# Shaping a minibinder against aspartate 1-decarboxylase

A proline stands out at this site on bacterial aspartate 1-decarboxylase, the enzyme that makes β-alanine. Its rigid, nonpolar ring sits in a strand, where two helices of an 88-residue minibinder meet it. All structures and outcomes here come from a model that predicts structure, and none has been tested by experiment.

Target sequence: MYRTFLKTKLHRVTLTAADPDYEGSISIDRTLCRAAGLLEYEQVDVLDINNGSRFTTYVIYGEPGQVQVNGAAARLVRPGDLVIVLAYCRLEEAEVATHRPRVVLMGPGNVIASTEDKPLELP

Starting binder: SREERIERLDERLEEAHQRFLRQFQREYREENGGKEPPVDPKEFRSFAVLFAYLQSPAMRNDPVAQRIRRQMLRVQERIARELRRINQ

This is the structural model for those sequences.
């Protein structure tokens, strides 16, 4: 049996641009992707902290400092908004006990404040 | 406290942001015959937004944008070092 778990979270990253005329995606600085373990074309959910919007899209690698929402979802967000980017994974029961979701906390200026692989607490 | 140190970094970054925004507007006008940049300055709500804009297709080949972005990168690197110290 498989369960869906958080794989990684970019917490409180600042959106730097929103382009409704580009193909739907989220462009994310390659260094942030590497820190989060996100690959290009990986499915992510994006939650906008400033307005409560939530949407699903996929990652494309972005330029240094870039976090840009592209396509129709760009109408849901505004540059300067704080967002959470979430990726999920499917785990077999045997994998659950050793799974450590990665949380990347963002600091000022989209500088990484910390990265943590959080151990799961089992009942 | 750790939270107070992060708050001071935010304040310093916001001060740097305002200086870089004024510098960008001034130097862009000087290089472009008095024309304003093609984006409303109010859209640059934070350091991160301005920093990424200066690398955008519209600006990446502009000599003013390149110079200011290099200066902003040095500030970003200092913030990164301070955050690492706070988290140790």
């Amino acid at each position: 049996m498989y369960r869906t778990f958080l794989k990684t979270k970019l917490h409180r990253v600042t959106l730097t641009a929103a382009d409704p005329d580009y193909e739907g995606s989220i462009s994310i600085d390659r260094t942030l992707c590497r820190a989060a373990g996100l690959l290009e074309y990986e499915q992510v959910d994006v939650l906008d902290i400033n307005n409560g919007s939530r949407f699903t899209t996929y990652v494309i690698y972005g330029e240094p400092g870039q976090v840009q929402v592209n396509g129709a979802a760009a109408r849901l967000v505004r540059p300067g908004d704080l967002v959470i980017v979430l990726a999920y994974c499917r785990l077999e029961e045997a994998e659950v006990a050793t799974h450590r979701p990665r949380v990347v906390l963002m600091g000022p200026g989209n500088v990484i404040a910390s990265t943590e692989d959080k151990p799961l607490e089992l009942p | 406290s750790r939270e107070e140190r992060i708050e001071r970094l935010d304040e310093r970054l916001e001060e740097a942001h305002q200086r870089f925004l004024r510098q960008f507007q001034r130097e862009y006008r000087e290089e472009n015959g008095g024309k304003e940049p093609p984006v409303d300055p109010k859209e640059f709500r934070s350091f991160a937004v301005l920093f990424a804009y200066l690398q955008s297709p519209a600006m990446r080949n502009d000599p003013v944008a390149q110079r200011i972005r290099r200066q902003m990168l040095r500030v970003q690197e200092r913030i990164a070092r301070e955050l690492r110290r706070i988290n140790q």

That proline is target P108, touched at the start by D10 and L13 from binder helix 1 and L83 from helix 3. Helix 3 also lies along target V111 and A113, while helix 2 covers target T14, T16 and P79. From a binder loop, R45 reaches the target stretch from R78 to D81. Each candidate is made from, and compared with, the best design so far, called the working design.

## 1. R45K + D62N

The loop replacements R45K + D62N are predicted to diminish binding. Binder R45 forms a salt bridge with target D81, hydrogen-bonds to the P79 backbone and rests against R78 and G80. Lysine loses all of this yet stays near the positive charge of target R78. Binder position 62 makes no steady contact either way, so the likely cost is losing arginine's broad, hydrogen-bonding guanidinium group.

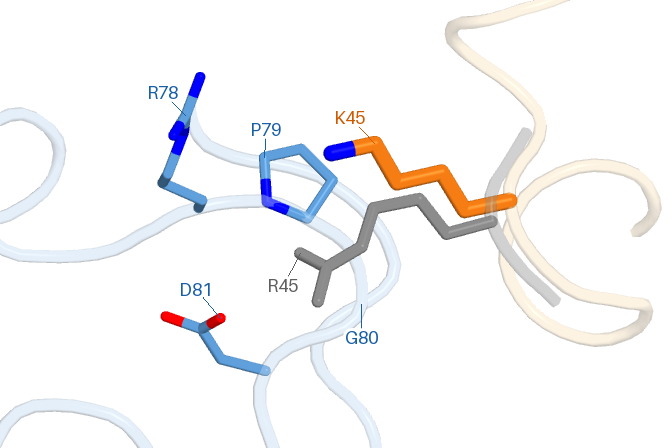
R45K beside target R78, P79, G80 and D81, with the old side chain gray, the new one orange and target residues blue. In every panel, a dashed line is a polar contact in that particular model; the text follows the consensus of the predictions, so the two can differ.

## 2. E43Y + Q76V

E43Y + Q76V is inferior by the score. The loop tyrosine gains a contact with target P79. In helix 3, valine touches target P108 and V111 but cannot replace glutamine's hydrogen bond to the G109 backbone, and binder I79 and L83 lose target V111. These losses may outweigh the added packing.

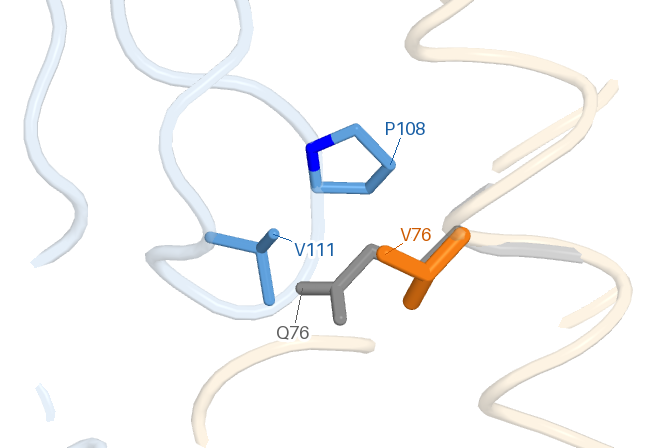
Q76V near target P108 and V111, with the old binder laid onto the new pose.

## 3. D10Q + Q76R

D10Q + Q76R is predicted to stabilize the complex, and both replacements enter the working design. Binder position 10 touches target P108 as before. Arginine keeps the contact with target V111 and hydrogen-bonds to the backbones of both G109 and N110, while binder I79 gains target P108. The extra hydrogen bonding is a plausible cause, although neither replacement is tested alone.

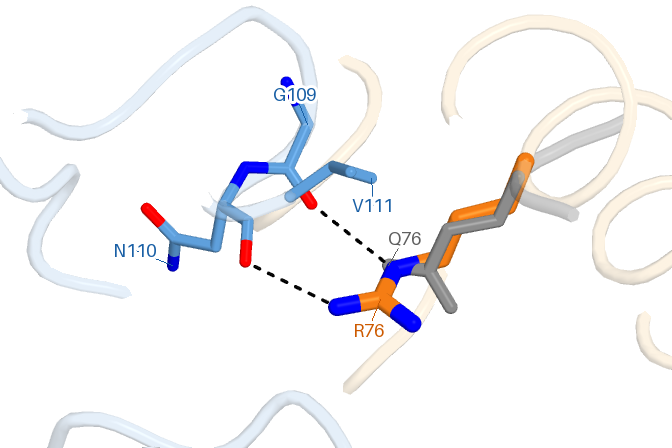
Q76R with target G109, N110 and V111.

## 4. F47Y

F47Y, in helix 2, leaves the score about level and is not kept. Phenylalanine only grazes target G109, and tyrosine makes no lasting contact, so the added hydroxyl seems to have little to act on.

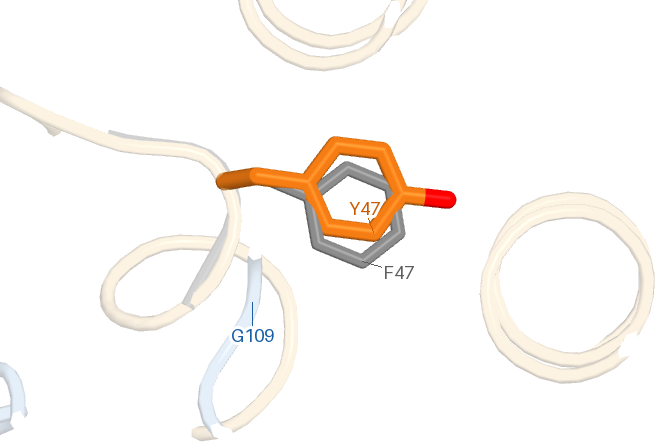
F47Y near target G109.

## 5. I79L

With I79L in helix 3, predicted binding diminishes. Leucine still meets target P108 and V111, but binder L83 loses target A113. New contacts elsewhere, including a salt bridge from binder R76 to target D29, do not compensate. Moving the side chain's branch point may disturb how the helix lies on the target.

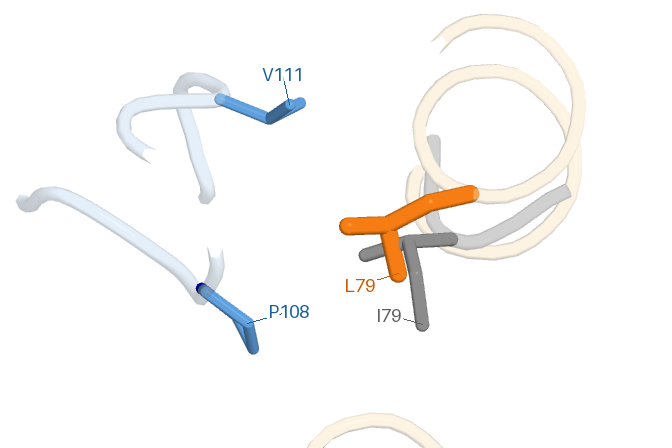
I79L against target P108 and V111.

## 6. R45N + V49T

R45N + V49T is far inferior by the score. The short, neutral asparagine loses the salt bridge to target D81 and only brushes P79 and G80. In helix 2, threonine touches target T16 and P79, but puts a hydroxyl where valine has a methyl. Both the lost arginine network and the added polarity could contribute.

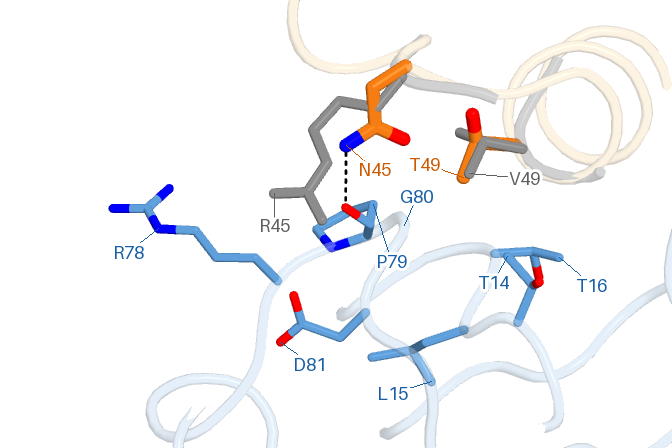
V49T and R45N amid target T14 to T16 and R78 to D81.

## 7. S46T + A48N

Predicted binding is essentially unchanged by S46T + A48N, so the working design stands. The loop threonine skims target T14 and G80, while asparagine in helix 2 meets target T14 and G109, as alanine does. Elsewhere the salt bridge to target D29 appears and contacts with target P64 and G65 disappear, perhaps offsetting each other.

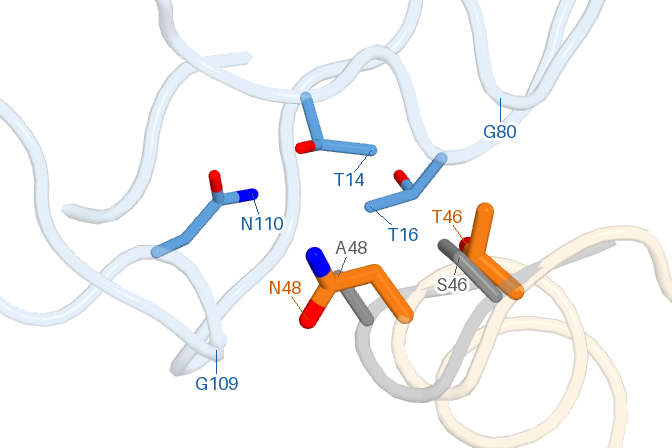
A48N and S46T with target T14, T16, G80, G109 and N110.

## 8. V49W

V49W is predicted to destabilize the complex severely. Valine sits against target P79, whereas the tryptophan candidate cannot be placed reliably, leaving its contacts unknown. The indole is probably too large for the space between helix 2 and the target.

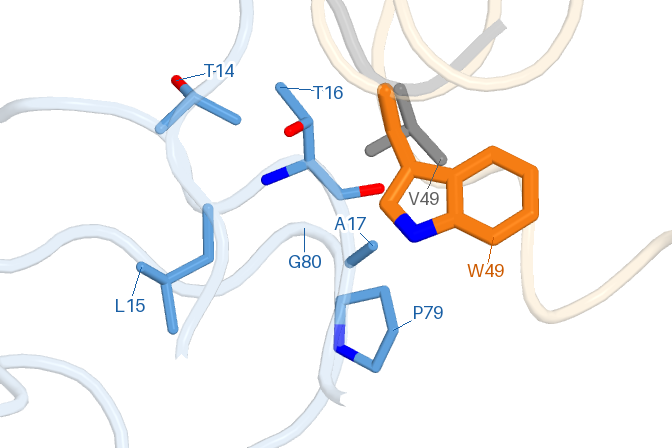
V49W with target T14 to A17, P79 and G80.

## 9. A48P

A48P is superior by the score and joins the working design. Proline retains alanine's contacts with target T14 and G109 and adds N110. Although proline disrupts the middle of a helix, it is often tolerated in the first turn, where it sits in helix 2. Its ring may both add packing and steady the backbone.

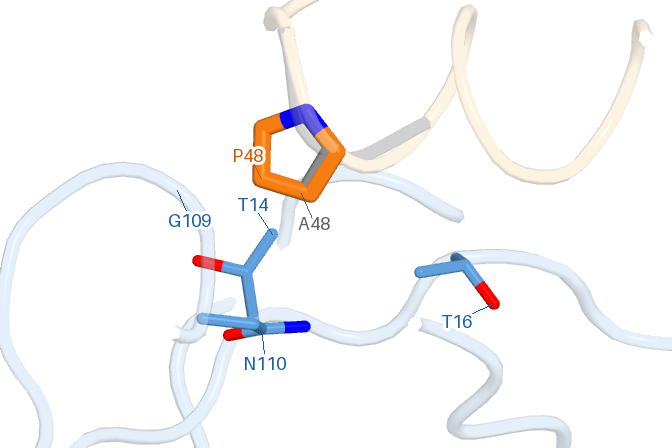
A48P among target T14, T16, G109 and N110.

## 10. L13R + I79V

L13R + I79V sharply diminishes predicted binding. In the working design, L13 lies on target P108 and I79 on target V111; after the replacements, no trustworthy arrangement emerges. A charge beside the nonpolar proline ring could be costly, but this pair alone cannot separate that from the shortening of binder residue 79.

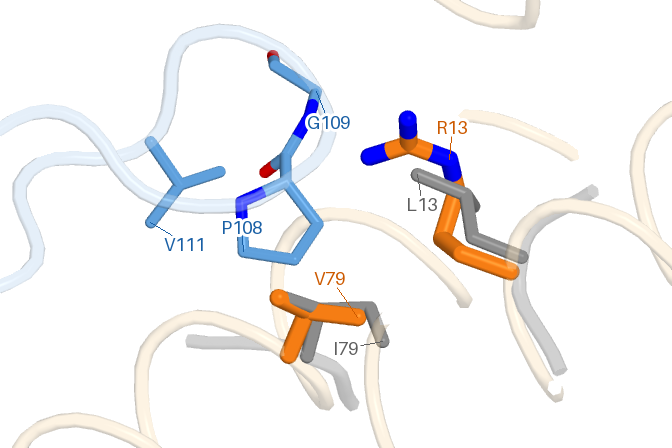
L13R and I79V with target P108, G109 and V111.

## 11. Q10M + E43R

By the score, Q10M + E43R is inferior. Methionine touches target P108 as glutamine does, though binder I6 loses its contact there. Binder E43 lightly touches target R78, while arginine finds no steady partner. Reversing a negative charge near that positive target residue may be unfavorable.

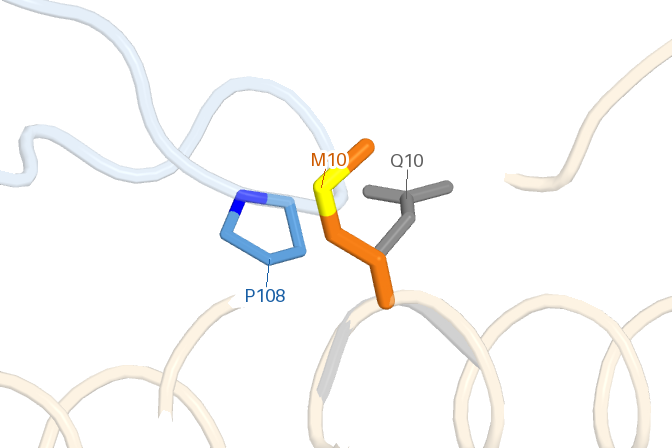
Q10M beside target P108.

## 12. P37I + S46N

The loop replacements P37I + S46N are predicted to boost binding, and both are carried forward. Serine only skirts target T14 and G80, whereas asparagine hydrogen-bonds to the G80 backbone, presumably through its longer reach. Binder position 37 has no steady target contact before or after, but removing its proline could also matter by changing the loop's flexibility.

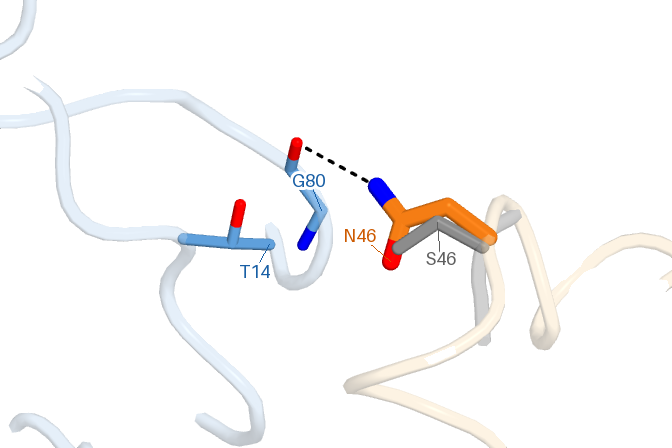
S46N with target T14 and G80.

## 13. N46Y + A80L

N46Y + A80L is predicted to destabilize the complex greatly. Tyrosine leans on target G80 without asparagine's hydrogen bond. In helix 3, leucine reaches target V111 only marginally, like alanine, and neighboring binder I79 loses both target P108 and V111. The missing bond, the added bulk or both may be responsible.

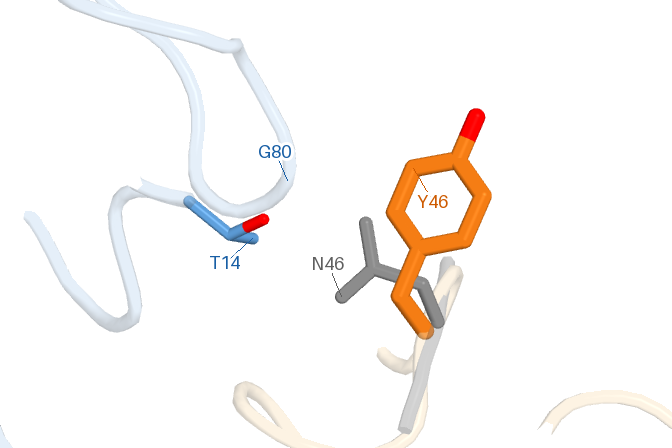
N46Y next to target T14 and G80.

## 14. L13Q + A52R

L13Q + A52R proves far inferior by the score. Glutamine keeps target P108 and adds a hydrogen bond to the G109 backbone. Arginine in helix 2 keeps target T16, reaches G65 and Q66, and bonds to the P64 backbone. However, binder I6, P48 and I79 lose target P108, N110 and V111, respectively. Polar groups must shed water to enter an interface, and the new bonds may not repay that cost and the lost packing.

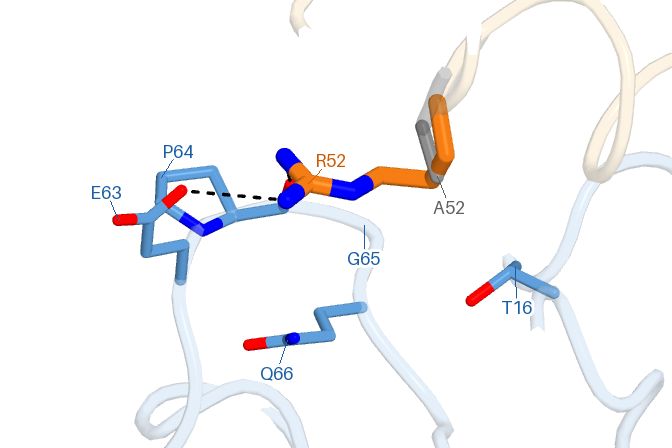
A52R with target T16 and E63 to Q66.

## 15. L13M + V49A

Predicted binding diminishes steeply with L13M + V49A. Methionine keeps target P108 and adds G109, but alanine touches only target T16 where valine spans T16 and P79. Binder R45 also loses its hydrogen bond to target P79, and binder I6 leaves P108. Alanine may be too small to support this patch, though methionine could share the blame.

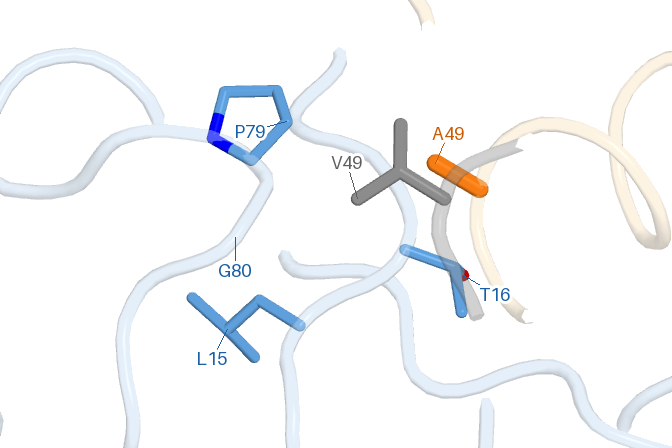
V49A with target L15, T16, P79 and G80.

## 16. E7A

E7A makes no appreciable difference to the score and is not adopted. Neither side chain at this helix 1 position makes steady contact with the target, which fits the neutral result.

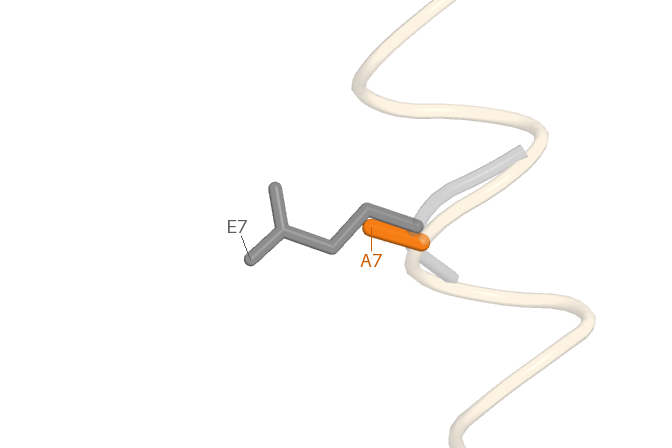
E7A, with no target residue close enough to be drawn.

## 17. L13F + I79F

L13F + I79F is predicted to destabilize the complex. Binder F13 keeps target P108 and adds G109, but binder F79 gives up isoleucine's contacts with target P108 and V111. Binder L83 also loses target P108. The aromatic ring on helix 3 may fit poorly where a compact side chain lies comfortably.

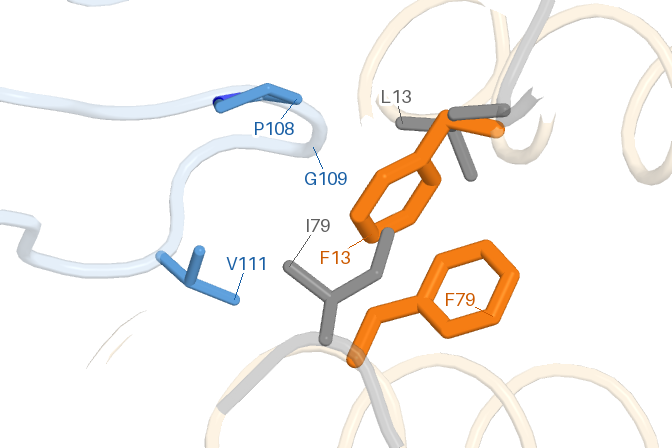
L13F and I79F near target P108, G109 and V111.

## 18. H17N + I79V

H17N + I79V is about even by the score, and the working design stays. Position 17 in binder helix 1 has no steady contact in either form, and valine preserves isoleucine's packing against target P108 and V111. Both side chains branch at the β-carbon, which may explain why valine is tolerated where leucine is not. This also points to L13R as the likelier problem in candidate 10.

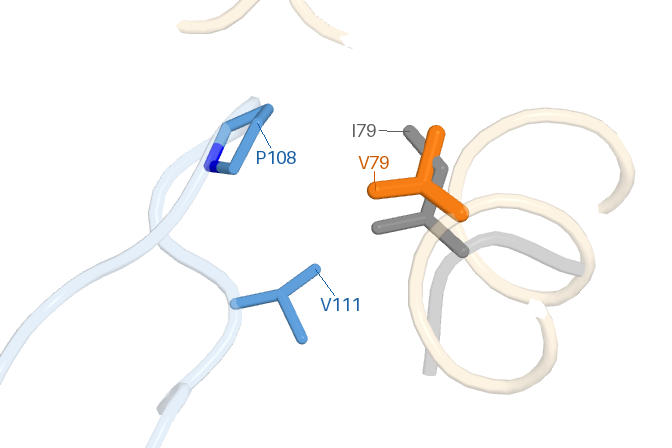
I79V against target P108 and V111.

## 19. L83Y

L83Y is inferior by the score. Leucine spans target P108, V111 and A113, while tyrosine trades V111 for G107. Binder I79 also loses target P108 and V111, suggesting that the larger ring unsettles the packing one helical turn away.

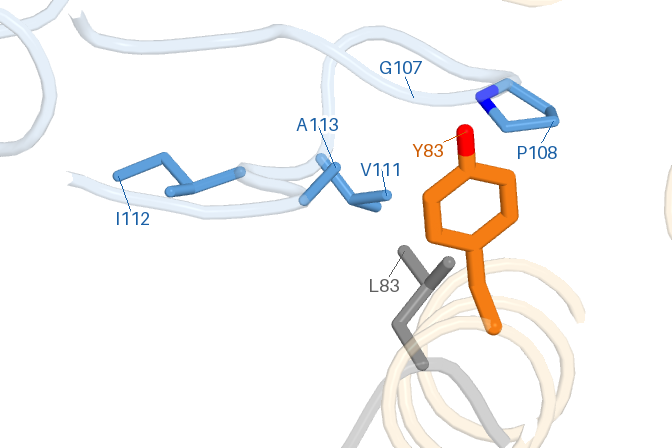
L83Y with target G107, P108 and V111 to A113.

## The resulting design

The best design overall is candidate 12, which carries D10Q + P37I + S46N + A48P + Q76R. It is far superior to the start by the score, and its interface is predicted with confidence.

Final binder: SREERIERLQERLEEAHQRFLRQFQREYREENGGKEIPVDPKEFRNFPVLFAYLQSPAMRNDPVAQRIRRQMLRVRERIARELRRINQ

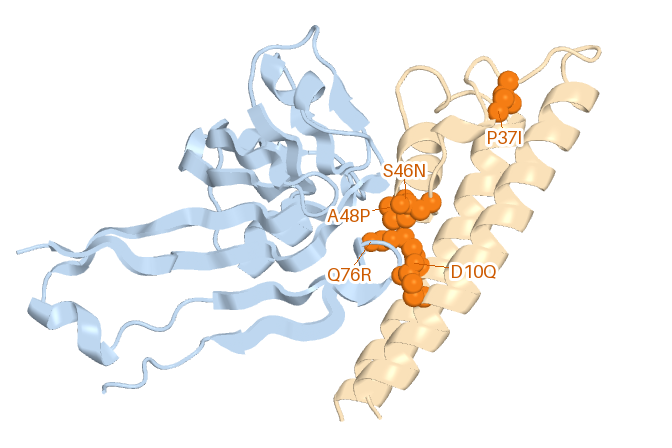
The whole final complex, with the target pale blue, the binder pale orange and side chains that differ from the start as orange spheres.

## What this target wants from a binder

Around target P108, V111 and A113, the predictions favor mostly aliphatic packing of moderate size. Binder I6, Q10 and L13 cover the proline from helix 1, and I79 and L83 approach from helix 3. Binder position 79 does best with isoleucine or valine, and 83 prefers leucine to tyrosine. Leucine is also the safest choice at 13, although every alternative there comes with a second replacement.

Along target T14, T16 and P79, the predictions favor compact side chains on binder helix 2: proline at 48, valine at 49 and, less certainly, alanine at 52.

The favored polar residues largely bond to the target's backbone. Binder R76 reaches target G109 and N110, and binder N46 reaches target G80, though each arrives as half of a pair. Binder R45 bonds to target P79 and forms a salt bridge with D81. Binder Q55 and N87, never varied, add bonds to target P64 and A113.

The predictions argue against aromatic bulk at binder positions 46, 49, 79 and 83, polar or charged groups at 13, and giving up arginine at 45. They favor preserving this close fit over adding contacts that displace it.